Designing a Nanobody Against FliE

How does a binder hold a surface that is part greasy helix and part extended chain? Helical faces offer hydrocarbon to cover, with charged residues around the edges, while an extended chain offers backbone groups that need hydrogen-bond partners. This site has both. It belongs to the flagellar hook-basal body complex protein FliE from Proteinivoraceae.

Target sequence: MIERIGANLNLTQRQGTTTNNKGFGYYLQNALKEVNRLEKEADNLTKKLAAGENVDLHDVMIATEKANIALQLTVQVRNKAVEAYNEIMRMQV

Starting nanobody: QVQLVESGGGLVQAGGSLRLSCGASGTNVPFDVMGWYRQASGKQRELVASITSGGSTEYADSVKGRFTISRDNAKNTVYLQMNSLKPEDTAVYYCKAVLGLLGFDLEYWGQGTQVTVSS

This is the structural model for those sequences.
Amino acid sequence: MIERIGANLNLTQRQGTTTNNKGFGYYLQNALKEVNRLEKEADNLTKKLAAGENVDLHDVMIATEKANIALQLTVQVRNKAVEAYNEIMRMQV
Amino acid sequence: QVQLVESGGGLVQAGGSLRLSCGASGTNVPFDVMGWYRQASGKQRELVASITSGGSTEYADSVKGRFTISRDNAKNTVYLQMNSLKPEDTAVYYCKAVLGLLGFDLEYWGQGTQVTVSS
């Protein structure tokens, strides 16, 4: 069973998202690129708010929180892979 | 930490109505999908109704015309208006919320609220 991220959470890989021959490291690099994109989006909205543009503080908070969630998810996926590797090594057959 | 909290369950006579609410705490991010599932004693959990952030709805055939799902995206809250209740609607009703991110669906579940319909 996949360990949940936080209470009452299940992770389900979306239909159409697959791991290909490039492996887990390639997925992790792409996830980190998406995290950086989300962080840049949040920073851009923050700058627009500070400049008095038509951006609500709520929108800035949502974008910032989404970037933080994406980072936490990336770390937990990496940690689950490390845990799975360690479990296999502990069994040593 | 995201938590979903259901309310509005209880005991009602057949033909009556209840309104369930499910509020999300621990996040400001609007969920892509919110919905209600139910599980009667000894049976598997089944979809009752779901609603996307854009307002698209889906209903189980057994509840169409009697139940109405709605949501308030600003409050991250989903509602289920249950009319013309029947004894077969008796179950624990669970709230579900889904956020899609990084190629995953993050599925959150509430602890459930009991709905009992007496004849």

All structures and binding changes here are a computational model's predictions, not laboratory observations. Numbering runs sequentially along each chain and follows no antibody scheme.

At the start, the binder's CDR1 sits by the target's I62, E65 and K66, while CDR3 reaches across the helices and runs alongside target residues 9 to 14. Each mutant is made from the incumbent, the best design so far, and compared with it.

Mutant 1. Is L106D a gain, a loss or neutral for binding? Prediction: a loss. The binder's L106, in CDR3, lies against the target's L9 and L11, and with aspartate the model finds no reliable pose. A carboxylate probably pays to shed water beside these leucines and gets little in return.

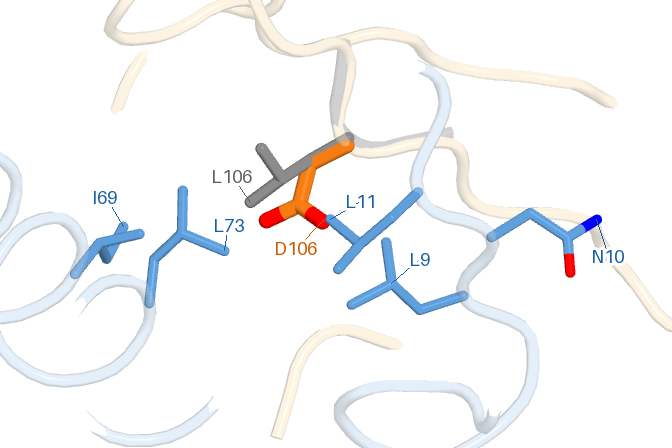
L106D, overlaid on the earlier design's pose near target L9, L11 and L73, with the old side chain gray, the new one orange and target residues blue. In every panel, a dashed line is a polar contact in that particular model; the description keeps to bonds found in a majority of the models.

Mutant 2. How does L101M/E107W affect affinity? Prediction: it increases greatly. In CDR3, methionine keeps contact with the target's I69 and A70 and trades K66 for L73. Tryptophan retains the glutamate's backbone pairing with target N10, adds hydrogen bonds to N10 and T12, and covers L11. Elsewhere, binder F104 gains L11, while binder P30 and Y108 lose contacts. Either substitution could be responsible, and both pass into the new incumbent.

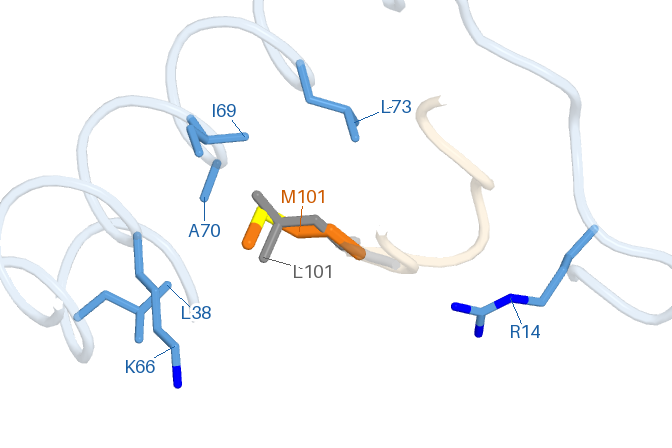
L101M, with target K66, I69, A70 and L73.

Mutant 3. True or false: W107Y changes binding very little? Prediction: false; binding deteriorates. Tyrosine still touches the target's N10 and L11 and pairs with the N10 backbone, but the added hydrogen bonds to N10 and T12 disappear. Tryptophan's larger ring and its NH donor seem to fit better, so W107 stays.

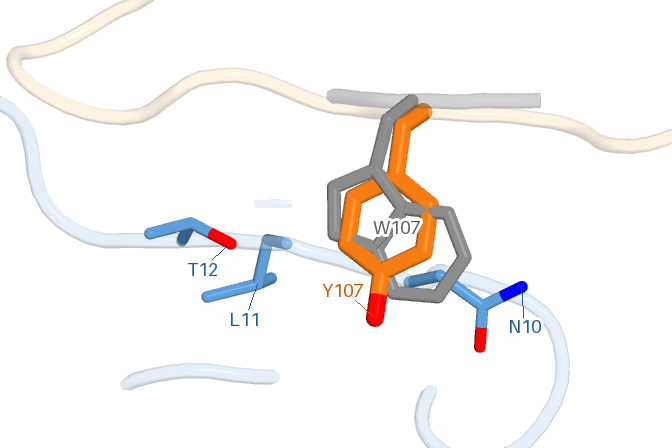
W107Y, with target N10, L11 and T12.

Mutant 4. Does V29N/G103N give the target a stronger partner? Prediction: no, a much weaker one, with no dependable pose. In the incumbent, V29 of CDR1 rests against target E65 and K66, and G103 of CDR3 hydrogen-bonds through its backbone to target R14 and T17. Glycine may allow a close approach that asparagine hinders, but this pair alone cannot assign the blame.

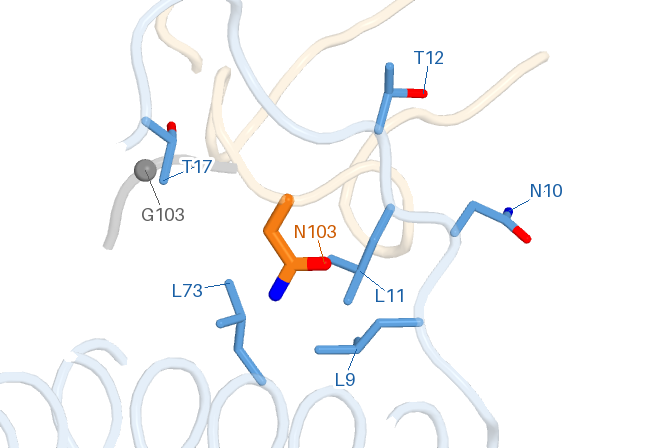
G103N, overlaid on the earlier design's pose near target L11, T12 and T17.

Mutant 5. Does G100S undermine what the incumbent does well? Prediction: no, it keeps pace. This CDR3 glycine only grazes the target's R14. Serine makes fuller contact without an evident benefit, so an added contact need not mean a better design. The incumbent stands.

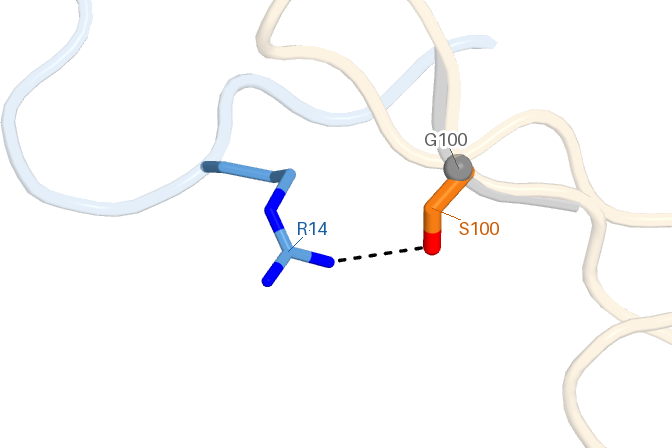
G100S, with target R14.

Mutant 6. Does D105F/L106I raise binding? Prediction: it doesn't; it lowers it sharply, and the pose becomes uncertain. The binder's D105 pairs with the backbone of target T12 and forms a salt bridge with R14, while L106 now touches target L9, L11 and L73. Phenylalanine cannot supply that salt bridge, although the change in shape at 106 might also matter.

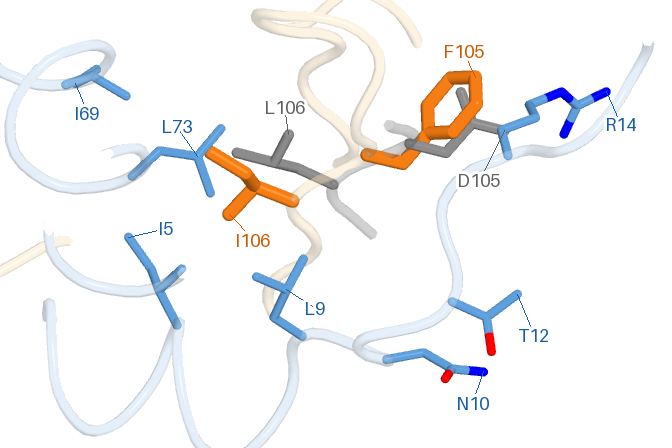
D105F/L106I, with target L9, T12, R14 and L73.

Mutant 7. Should we label M101W a gain, a loss or neutral? Prediction: a large loss. The binder's methionine fits against the target's I69, A70 and L73, whereas tryptophan yields no credible pose. A broad, rigid ring is probably too much for a space that a slender, flexible chain occupies.

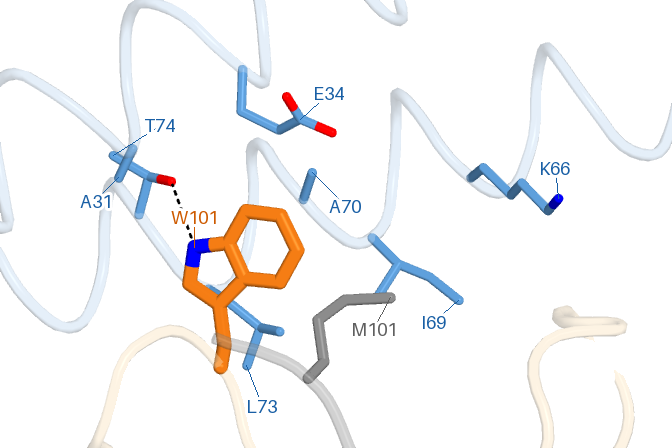
M101W, with target I69, A70, L73 and T74.

Mutant 8. What does V29Y do to affinity? Prediction: it decreases greatly. The binder's valine sits against target E65 and K66, whose side chains carry hydrocarbon below their charged tips. With tyrosine the model cannot place the binder with confidence, perhaps because the ring crowds this helix.

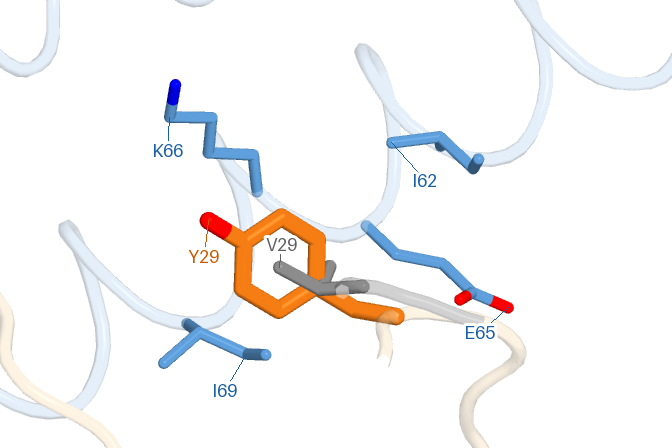
V29Y, with target I62, E65, K66 and I69.

Mutant 9. True or false: L106I on its own makes little difference to binding? Prediction: false; binding improves. Isoleucine keeps the target's L9 and L11 and gives up L73, so the contacts do not explain the gain. Its branching near the backbone favors extended chains, which may help CDR3 lie along the target strand. I106 joins the incumbent, and D105F becomes the likely culprit in mutant 6.

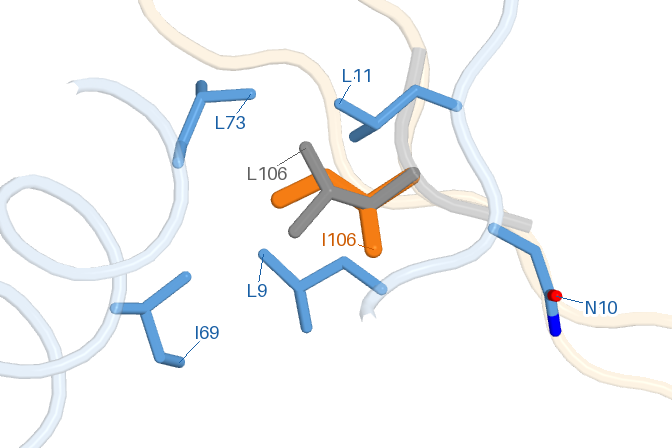
L106I, with target L9, L11 and L73.

Mutant 10. Might D105E/I106V offer the target a stronger partner? Prediction: no, a far weaker one, lacking a trustworthy pose. Glutamate preserves the charge of D105 but lengthens its reach toward target R14. Valine offers less hydrocarbon to target L9 and L11. Both substitutions look conservative, and we cannot tell which does the damage.

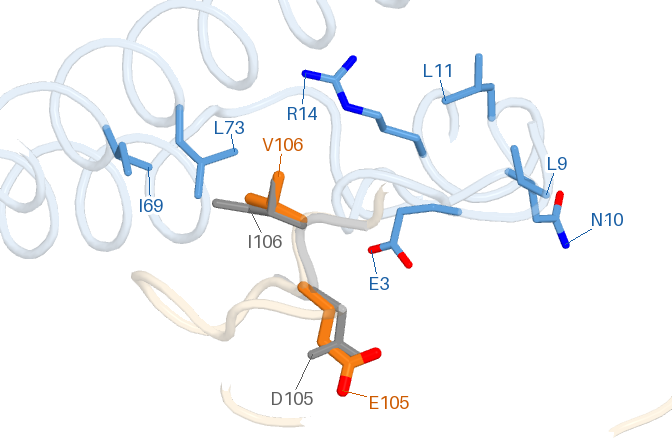
D105E/I106V, with target L9, L11 and R14.

Mutant 11. Does V29N/W107Y undermine the incumbent? Prediction: yes, it weakens binding. Asparagine keeps the backbone hydrogen bond to target E65 and the contact with K66, but no longer nestles against E65. Tyrosine holds on to target N10 and L11, yet again misses T12. Since W107Y alone is already unfavorable, V29N may cost little, which casts suspicion on G103N in mutant 4.

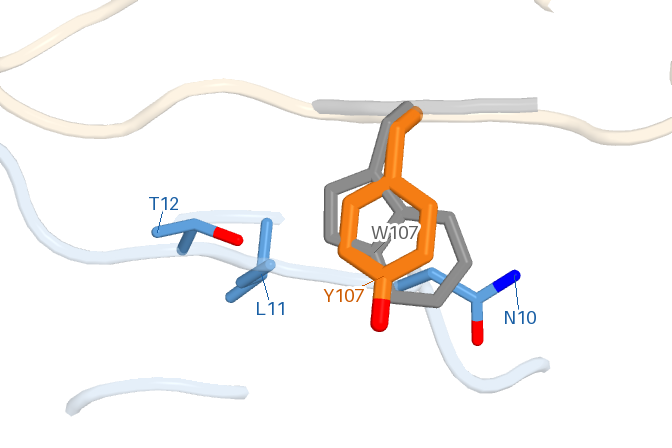
W107Y, with target N10, L11 and T12.

Mutant 12. Does N28P/L99I/G100Q raise binding? Prediction: it does. In CDR1, asparagine touches target H58 and hydrogen-bonds to E65; proline instead lies against M61, I62 and E65. Binder T27 also loses its bond to E65, while binder F104 gains target T12. In CDR3, positions 99 and 100 still only brush target I69 and R14, respectively. Proline's nonpolar contact and rigidity are a plausible explanation, but no mutant isolates them. All three substitutions enter the incumbent.

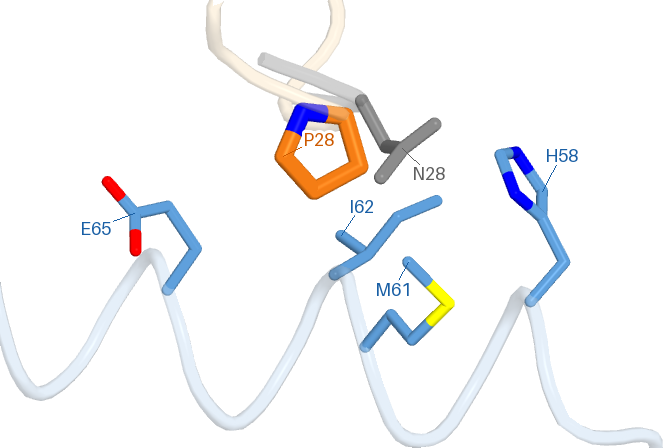
N28P, with target H58, M61, I62 and E65.

Mutant 13. Where does M101I/G103F/W107E fall: gain, loss or neutral? Prediction: a large loss. Isoleucine keeps target I69 and L73 but drops K66 and A70. Glutamate hydrogen-bonds to target N10 and T12 without tryptophan's cover over N10 and L11. Phenylalanine reaches target Y26, Y27 and N30, while the neighboring binder L102 shifts, losing A70, L73 and its bond to Y27. The ring may be displacing the loop, though all three substitutions could contribute.

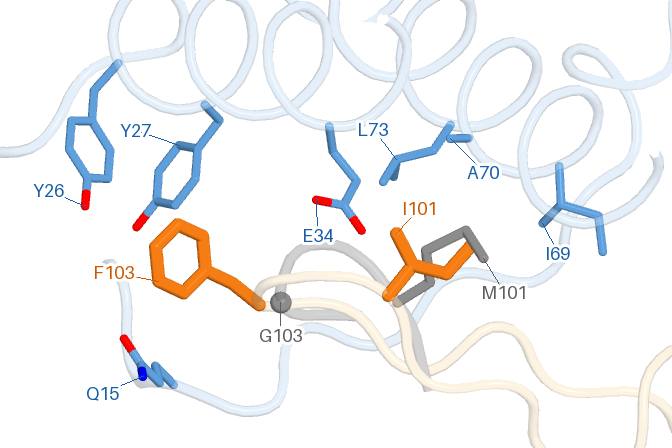
M101I/G103F, with target Y26, Y27, I69, A70 and L73.

Mutant 14. How does affinity respond to T27E/P30M/G103S? Prediction: it falls steeply, and no convincing pose emerges. The binder's T27 lies at the fringe of target E65 and I69, where glutamate could meet a like charge. Its P30 touches target I62, and methionine may loosen that loop. Serine adds a side chain where G103 bonds to target R14 and T17. The causes cannot be separated.

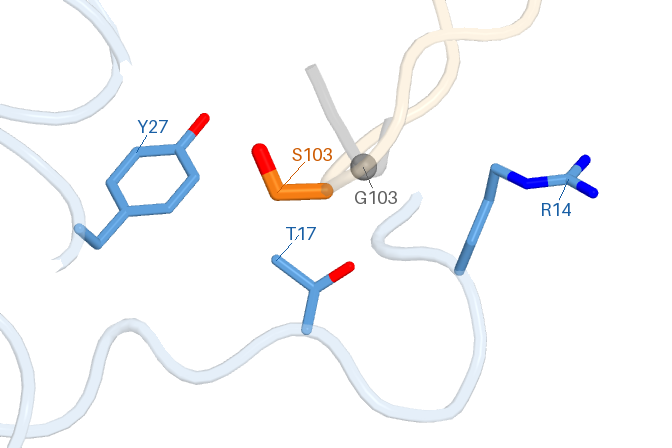
G103S, overlaid on the earlier design's pose near target R14, T17 and Y27.

Mutant 15. True or false: Q100Y/M101V/F104Y leaves binding much as it is? Prediction: false; binding deteriorates greatly. Y100 makes fuller contact with target R14, but the short V101 loses target K66 and I69. Y104 retains most of phenylalanine's contacts, losing target T19, and brings a hydroxyl into largely nonpolar surroundings that include L11, L73 and V77. Lost reach and a poorly accommodated polar group are both possible reasons.

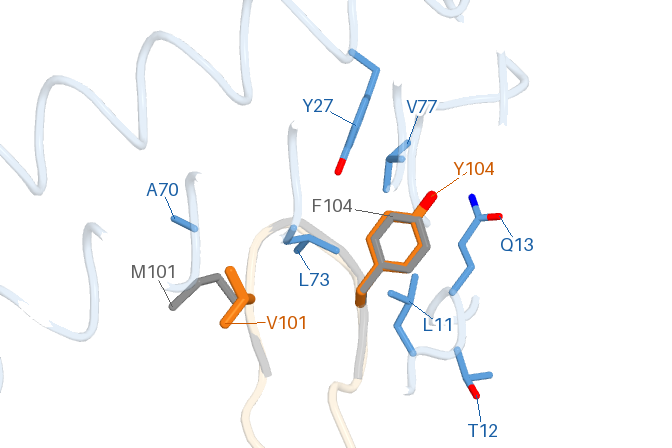
M101V/F104Y, with target L11, Y27, A70, L73 and V77.

Mutant 16. Would D105M give the target a stronger partner? Prediction: no, a much weaker one, with its pose in doubt. The binder's aspartate pairs with the target's T12 backbone and meets the charge of R14, which neutral methionine cannot do. Together with the phenylalanine and glutamate mutants, this suggests that both charge and short length matter.

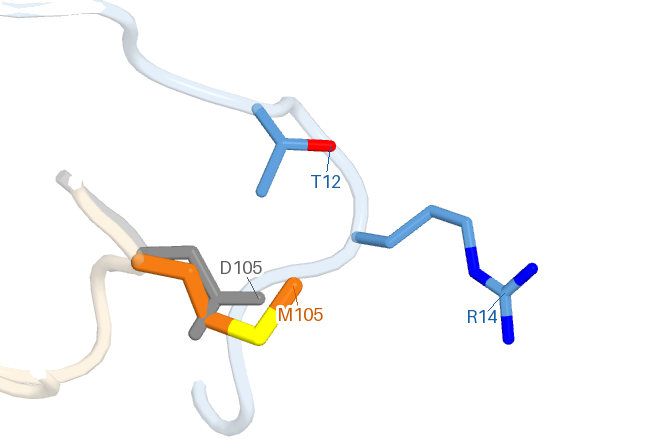
D105M, with target T12 and R14.

The best design overall is mutant 12, carrying N28P/L99I/G100Q/L101M/L106I/E107W. It is predicted to bind far better than the start, with a confidently modelled interface.

Final nanobody: QVQLVESGGGLVQAGGSLRLSCGASGTPVPFDVMGWYRQASGKQRELVASITSGGSTEYADSVKGRFTISRDNAKNTVYLQMNSLKPEDTAVYYCKAVIQMLGFDIWYWGQGTQVTVSS

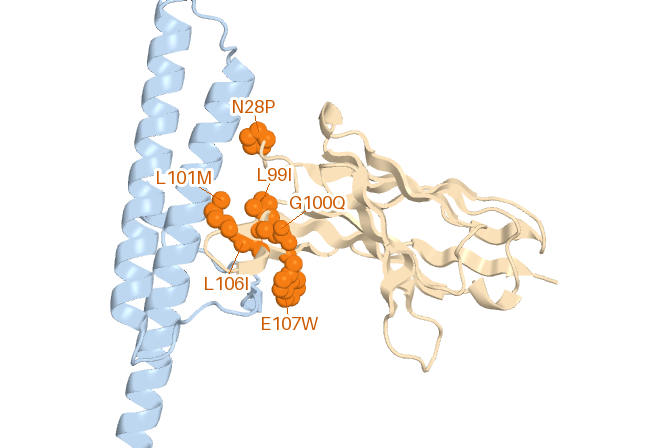
The final complex, with the target pale blue, the binder pale orange and side chains that differ from the start as orange spheres.

So what does this target want? The predictions favor a CDR3 that pairs with the target strand while covering the adjoining helices. Along the strand, they favor a short acid at binder position 105 for target R14, isoleucine at 106 for L9 and L11, and tryptophan at 107 for N10, L11 and T12. Against the helices, they favor flexible methionine at 101 and retain L102 and F104, which meet target Y27 and L73; L102 is never varied, and F104 only in combination. In CDR1, the favored design sets compact, nonpolar P28, V29 and P30 against target M61, I62, E65 and K66. Positions 99 and 100 appear peripheral.

The predictions argue against large rings at binder positions 29 and 101, an acid at 106, tyrosine at 107 and replacing D105. Glycine is the safest choice at 103, since every mutant that replaces it fares much worse in the model, although each also carries other substitutions.